Editing a nanobody against a plant autophagy-related protein

The target is an autophagy-related protein from Pentapetalae: MSSGGMAKSYFKQEHDLEKRRAEAARIREKYPDRIPVIVEKAERSDIPNIDKKKYLVPADLTVGQFVYVIRKRIKLSAEKAIFIFVDNVLPPTGAIMSAIYEEKKDEDGFLYVTYSGENTFGSHIPV

The binder, numbered sequentially along its chain, starts as this nanobody: EVQLVESGGGLVQPGGSLRLSCAASGFTISNWWMSWVRQAPGKGLEWIGRILPSGSTDYNPSLKSLVTISRDNSKNTLYLQMNSLRAEDTATYYCAKLLFGEVDGYVLISPGYWGQGTTVTVSS

Predicted structure:
């Protein structure tokens, strides 16, 4: 496994791998029909911060449904765009979260999701 | 068994009005947070508004003057009234049941229940 070209997630900075792996295993055993997801804001976005990072997401929830949940959590006004990214890739809104989890989960057992007000991860407005 | 069935979509002329229905079964809609969302062709999902168990509503500010969410608890049915329709209101419209909880330091998200949608086409 290699770190991406991005800054590490705050959750990974706060907890070592052994603890994260143990926690993900524990929560998956207790709630086997749910996906453990870490949700964090993209650094360069001016979209509101989220108040909680740890989520248990139903296995059959679509990406579009999950985006709606995040909108409500950050109280984003409906005219403002929000996108979610997994490994810097925008998943299709109809994709099922459990399928994304199986393909893209971290070595620690969590799925890491970044949200942004922009549809291109890491984009910078030219000066 | 939870089901949400939207109806009332179709072809409507610009400037017209349309009321969409969302018949719910398997749960009592007045006990849950309910929402309407739409997706225009080739676009992402757009939130229209929500209704809380109290009956309070909250709307997308850009649509607030054009839409009204209501429900009839005796029919377990959610409604979306749309007025002054324009071509950009062409979309598939969905109703949704959402639920939040908390357990073991996690936000618990209940399974989202979405209807299959009803298509509204605004065209002359």
């Amino acid at each position: 496994m290699s770190s991406g070209g991005m800054a590490k997630s705050y959750f990974k900075q706060e907890h070592d791998l052994e603890k994260r792996r143990a926690e993900a295993a524990r929560i998956r055993e207790k709630y086997p029909d749910r996906i453990p997801v870490i949700v964090e804001k993209a650094e360069r976005s001016d979209i509101p911060n989220i108040d909680k990072k740890k989520y248990l997401v139903p296995a059959d929830l679509t990406v579009g449904q999950f985006v709606y949940v995040i909108r409500k959590r950050i109280k984003l006004s409906a005219e403002k765009a929000i996108f979610i990214f997994v490994d810097n890739v925008l998943p299709p809104t109809g994709a099922i979260m459990s399928a994304i989890y199986e393909e893209k989960k971290d070595e620690d057992g969590f799925l890491y999701v970044t949200y942004s007000g922009e549809n291109t991860f890491g984009s910078h407005i030219p000066v | 068994e939870v089901q949400l069935v939207e109806s009332g979509g179709g072809l409507v002329q610009p400037g017209g009005s349309l009321r969409l229905s969302c018949a719910a079964s398997g749960f009592t809609i007045s006990n849950w947070w309910m929402s309407w969302v739409r997706q225009a062709p080739g676009k992402g999902l757009e939130w229209i508004g929500r209704i809380l168990p109290s009956g309070s509503t909250d709307y997308n500010p850009s649509l607030k003057s054009l839409v009204t969410i209501s429900r009839d608890n005796s029919k377990n049915t959610l409604y979306l009234q749309m007025n002054s329709l324009r071509a950009e209101d062409t979309a598939t419209y969905y109703c949704a049941k959402l639920l939040f909880g908390e357990v073991d330091g996690y936000v618990l998200i209940s399974p989202g229940y979405w209807g299959q949608g009803t298509t509204v086409t605004v065209s002359s």

Nothing here is measured in an assay: all structures and effects on binding are a model's predictions.

Problem 1. The starting design is the first reference. In its CDR3 loop, Asp104 forms a salt bridge with target Lys30 and a hydrogen bond with target Tyr31. What does Asp104 to Glu do?

Solution. Computed binding is about the same, and the reference stays. Glu keeps both interactions, rests against Lys30 and adds a salt bridge to target Arg26. The extra pairing may only offset the cost of ordering a longer side chain.

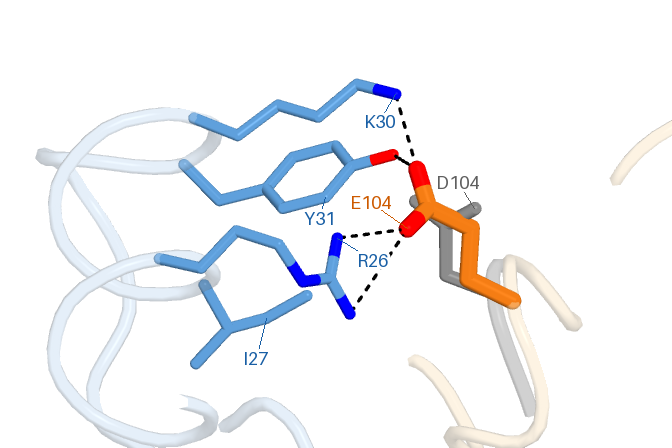
Binder Asp104 to Glu beside target Arg26, Lys30 and Tyr31, with the old side chain gray, the new one orange and target residues blue. Throughout, dashed lines are the polar contacts of just the one model drawn; some don't hold up in repeat predictions, and the text doesn't count them.

Problem 2. Binder Ile109, in CDR3, lies against target Tyr55, Pro58, Phe66 and Val69, while its backbone hydrogen-bonds to target Arg34 and Leu56. How does Ile109 to Asp fare?

Solution. The design is predicted to bind worse and is dropped. It cannot be placed reliably on the target, so its contacts are unknown. A carboxylate would probably shed water in this hydrophobic pocket for little return.

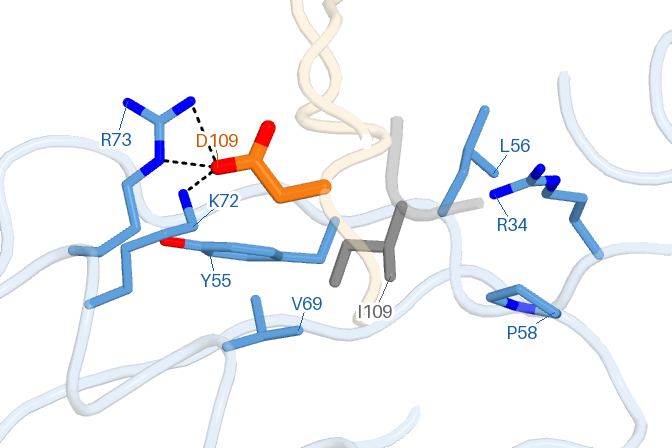
Binder Ile109 to Asp, with target Tyr55, Pro58 and Val69.

Problem 3. Binder Trp33, in CDR1, has no lasting target contact. Binder Tyr106, in CDR3, sits among target Glu23, Ile27, Lys54, Tyr55, Leu56 and Phe110, and hydrogen-bonds to Glu23. What follows from Trp33 to Ser together with Tyr106 to Phe?

Solution. Predicted binding holds level, and neither edit is kept. Ser33 makes no steady contact, while Phe106 loses the hydrogen bond but keeps the same neighbors. The ring seems to matter more than its hydroxyl, although paired edits could mask each other.

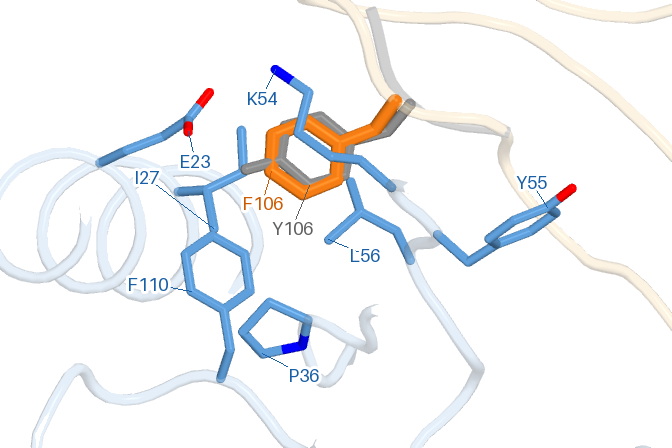
Binder Tyr106 to Phe, with target Glu23, Ile27, Leu56 and Phe110.

Problem 4. Binder Pro111, in CDR3, does not consistently touch the target. What is the effect of Pro111 to Val?

Solution. The edit is computed to be neutral and is set aside. Val only grazes target Leu61 and Gln65, probably burying too little surface to matter.

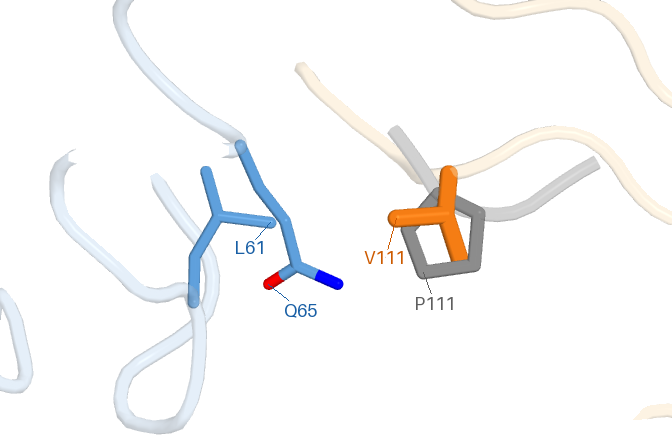
Binder Pro111 to Val near target Leu61 and Gln65, with the old binder overlaid on the new pose.

Problem 5. Binder Trp33 has no steady partner on the target. What happens with Trp33 to Asp alone?

Solution. Computed binding hardly moves, so Trp stays. Asp finds no partner either, which likely explains why such a change in size and charge is tolerated.

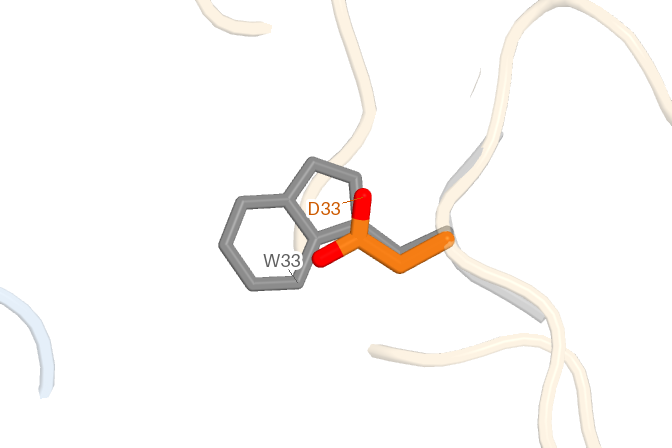
Binder Trp33 to Asp, with the old binder overlaid on the new pose and no target residue near enough to draw.

Problem 6. Binder Val107, in CDR3, touches target Lys52, Tyr55 and Arg73, and its backbone pairs with that of target Lys54 and Leu56. What does Val107 to Ile do?

Solution. The design is predicted to bind about as well, and Val is retained. Ile has the same contacts. This position appears to work through strand-like backbone pairing, which suits both beta-branched residues.

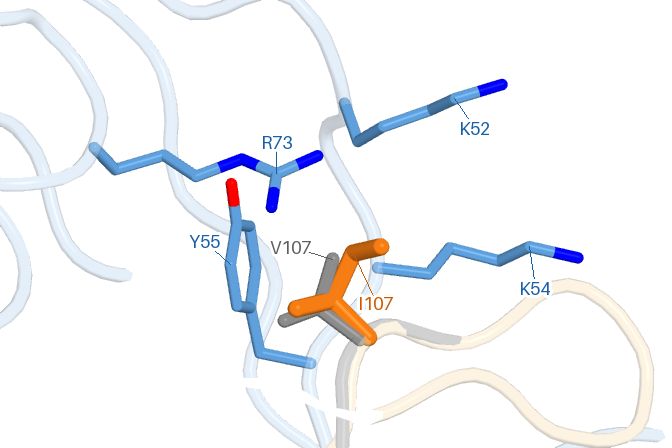
Binder Val107 to Ile, with target Lys52, Tyr55 and Arg73.

Problem 7. Binder Gly105, in CDR3, just brushes target Lys54. How does Gly105 to Trp fare?

Solution. The predicted loss is large, and the edit is discarded. No dependable bound arrangement emerges, so contacts cannot supply the reason. The loop may need a backbone shape that glycine adopts easily, or it may lack room for an indole ring.

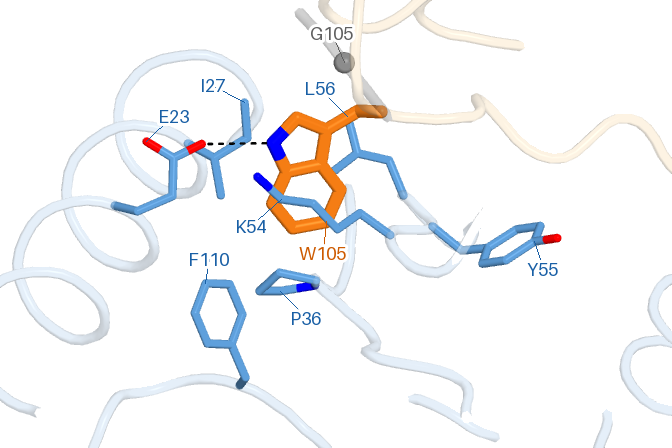
Binder Gly105 to Trp, with target Glu23, Ile27, Lys54 and Leu56.

Problem 8. Binder Val103, in CDR3, leans on target Tyr31, and binder Asp104 bonds with target Lys30 and Tyr31. What comes of Val103 to Leu plus Asp104 to Asn?

Solution. There is no clear predicted change, and the reference stands. Leu still meets Tyr31, and Asn keeps the hydrogen bond to it but gives up the Lys30 salt bridge. That bridge may be dispensable, unless Leu compensates for it.

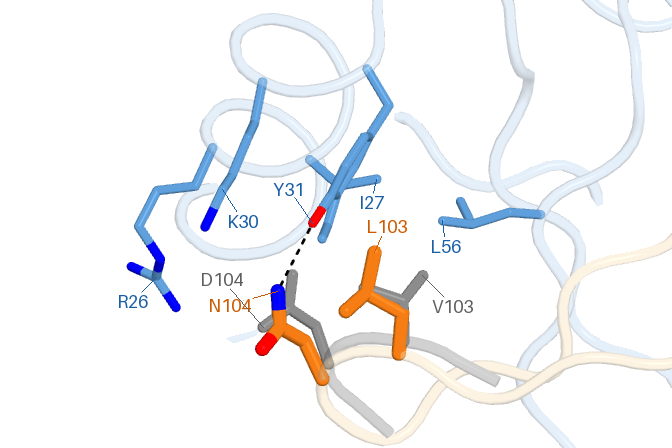
Binder Val103 to Leu and Asp104 to Asn, with target Lys30 and Tyr31.

Problem 9. Binder Ile109 occupies the pocket formed by target Tyr55, Pro58, Phe66 and Val69. What does Ile109 to Val do?

Solution. Computed binding is similar, and Ile stays. Val preserves the backbone hydrogen bonds and contact with Pro58 and Val69, trading Tyr55 and Phe66 for target Val57. Set beside the Asp result, this suggests that hydrophobic character matters more than exact shape.

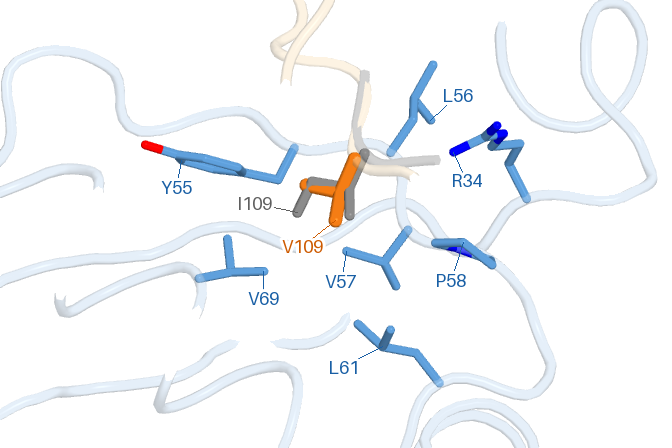
Binder Ile109 to Val, with target Val57, Pro58 and Val69.

Problem 10. Binder Ser35, in CDR1, makes no sustained target contact. What is the effect of Ser35 to Trp?

Solution. Predicted binding is essentially unchanged, and the edit is left behind. Trp does not engage the target either. Elsewhere, binder Lys97 comes near the likewise positive target Arg34, with no evident net cost.

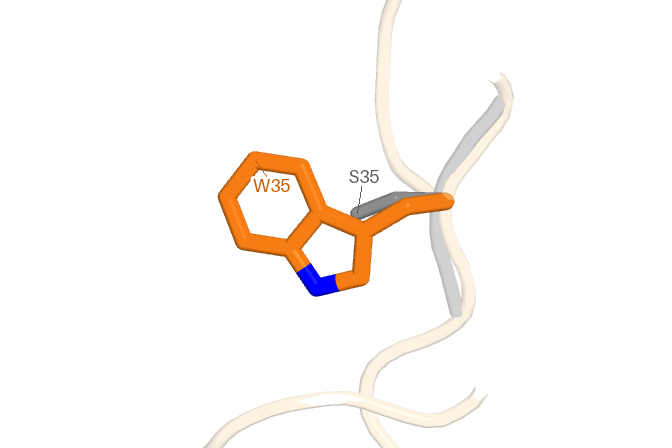
Binder Ser35 to Trp, with the old binder overlaid on the new pose and no target residue near enough to draw.

Problem 11. Binder Val103 rests against target Tyr31. How does Val103 to Ile fare?

Solution. The design is predicted to bind more tightly and becomes the reference. Ile has the same partner, so the contacts alone do not explain the gain. Its extra carbon may fit the aromatic ring more closely while preserving valine's beta branch, which the Leu in step 8 lacks.

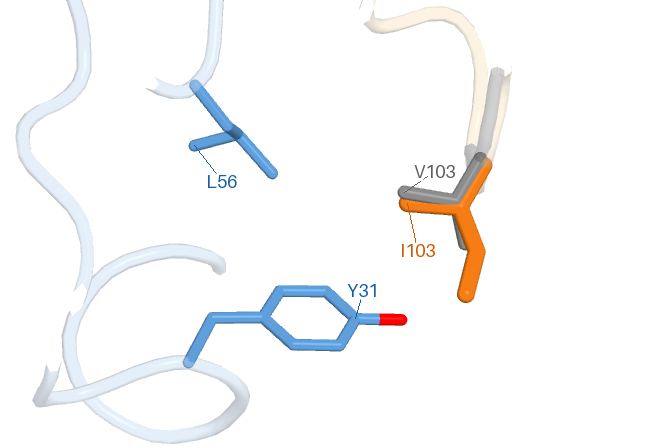
Binder Val103 to Ile, with target Tyr31 and Leu56.

Problem 12. Binder Gly112, in CDR3, has no regular contact with the target. What does Gly112 to Phe do?

Solution. Computed binding goes up, and Phe112 joins Ile103 in the reference. Phe makes no steady target contact either, leaving the result unexplained. One possibility is that replacing a flexible glycine steadies the loop.

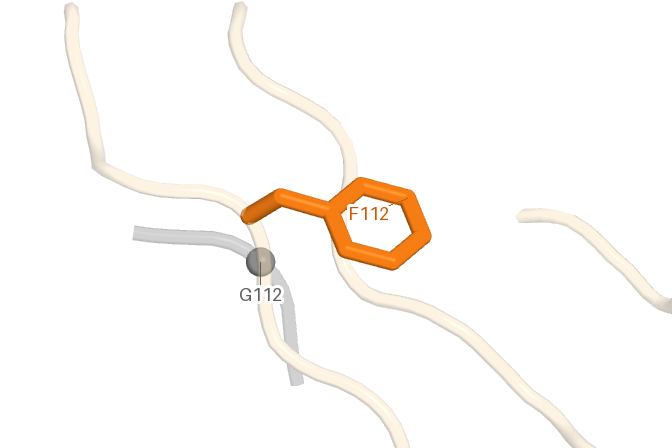
Binder Gly112 to Phe, with no target residue near enough to draw.

Problem 13. Binder Tyr106 fills the pocket around target Ile27, Leu56 and Phe110, while binder Leu108 lies against target Arg34 and Leu56. What follows from Tyr106 to Gly with Leu108 to Val?

Solution. The pair is computed to be strongly unfavorable and is rejected. Gly106 merely skims target Lys54 and Leu56, whereas Val108 keeps leucine's partners. Binder Ile103 also leaves target Tyr31, binder Arg50 nears the like-charged target Lys75, and binder Glu102 gains a salt bridge to target Arg73. The emptied pocket is a plausible cause, but neither edit is tested alone.

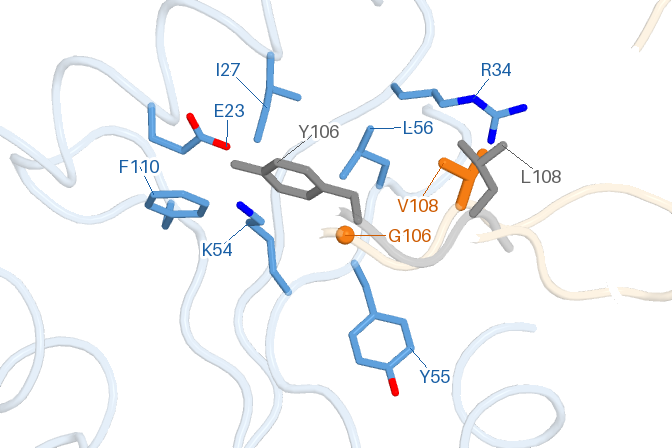
Binder Tyr106 to Gly and Leu108 to Val, with target Ile27, Arg34, Leu56 and Phe110.

Problem 14. Binder Ile103 contacts target Tyr31. With Phe112 now in the binder, what does Ile103 to Val do?

Solution. Computed binding goes down, so Ile remains. Val still touches Tyr31, but binder Asp104 no longer lies against that residue. The result agrees with step 11 and suggests that isoleucine fits better with or without Phe112.

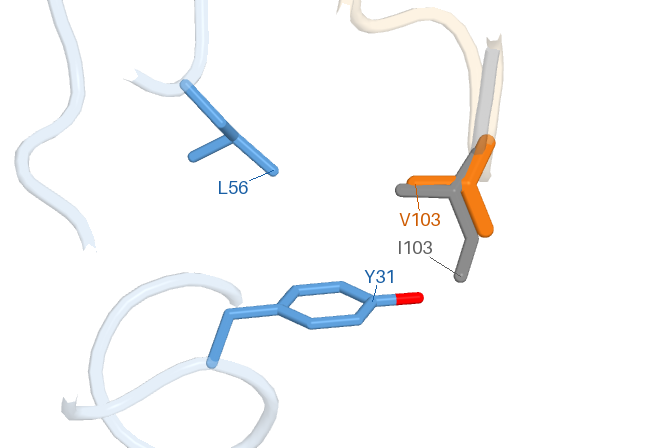
Binder Ile103 to Val, with target Tyr31 and Leu56.

Problem 15. Binder Tyr106 hydrogen-bonds to target Glu23 from its pocket, and binder Ser110, in CDR3, lightly touches target Val69. What comes of Tyr106 to Phe plus Ser110 to Gly?

Solution. This is a predicted gain, and both edits enter the reference. Phe keeps the ring's contacts without the hydrogen bond, and Gly110 has no steady contact. Binder Asp104 again stops lying against target Tyr31, so that contact seems inessential. Glycine might relax the loop, and Phe avoids burying a hydroxyl. Still, the contacts do not explain the gain, and neither this step nor step 3 isolates either edit.

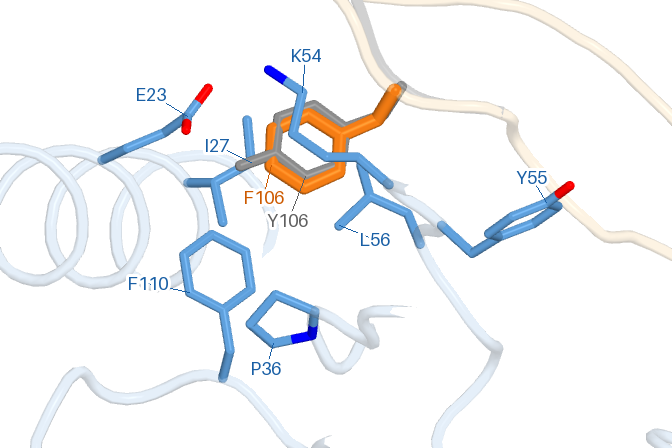
Binder Tyr106 to Phe, with target Glu23, Ile27, Lys54 and Phe110.

Problem 16. Binder Ile109 still nestles among target Tyr55, Pro58, Phe66 and Val69. How does Ile109 to Leu fare?

Solution. The design is predicted to bind about equally well, and the reference is unchanged. Leu loses Pro58 but keeps the other neighbors and the backbone hydrogen bonds. The pocket again appears to accept different aliphatic shapes.

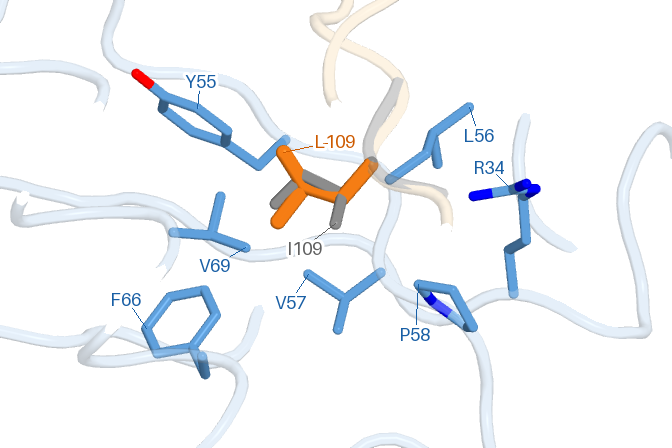
Binder Ile109 to Leu, with target Tyr55, Pro58, Phe66 and Val69.

Problem 17. Binder Ile103 sits against target Tyr31. What is the effect of Ile103 to Lys?

Solution. The design is predicted to bind more weakly, and Ile is kept. Lys scarcely meets Tyr31. Binder Asp104 now rests on target Lys30, while binder Leu108 loses contact with target Arg34. A flexible, charged chain probably covers the ring poorly, and nearby Lys30 may repel it.

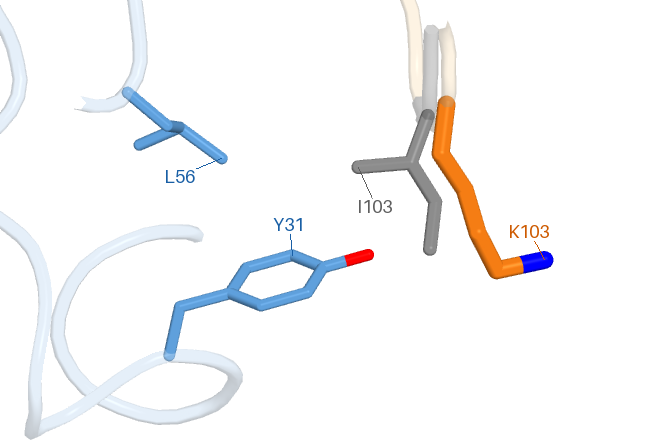
Binder Ile103 to Lys, with target Tyr31 and Leu56.

The best design is the reference from step 15, carrying Val103 to Ile, Tyr106 to Phe, Ser110 to Gly and Gly112 to Phe. It is predicted to bind far better than the start, and its interface is modelled with confidence.

Its sequence is: EVQLVESGGGLVQPGGSLRLSCAASGFTISNWWMSWVRQAPGKGLEWIGRILPSGSTDYNPSLKSLVTISRDNSKNTLYLQMNSLRAEDTATYYCAKLLFGEIDGFVLIGPFYWGQGTTVTVSS

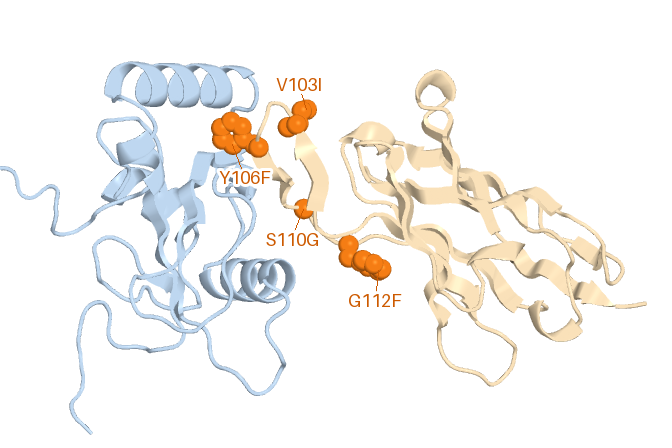
The final complex, with the target pale blue, the binder pale orange and side chains that differ from the start as orange spheres.

Against this target, the predictions favor a CDR3 that lies along the target's strand, with the backbones of binder residues 107 and 109 pairing with target Lys54 and Leu56. They favor an aromatic ring at binder 106, in the pocket by target Ile27 and Phe110, with no need for a hydroxyl. Binder 109 calls for an aliphatic side chain near target Val69, where Ile, Val and Leu fare alike. Between these anchors, binder 107 takes Val or Ile, and binder Leu108 covers target Arg34 and Leu56.

Around that core, Ile is the preferred residue tried at binder 103, against target Tyr31. At binder 104, Asp, Glu and Asn all hydrogen-bond to that tyrosine, and an extra salt bridge brings no predicted gain. Binder Leu99 and Phe100 contact the target helix around Lys72, though neither is varied. The predictions also favor binder Phe112, and Gly110 together with Phe106, for reasons the contacts leave open.

The CDR1 edits tried make little computed difference. The predictions argue against Asp at binder 109, Lys at 103, Trp in place of Gly105, and removing the ring at 106 while shortening Leu108.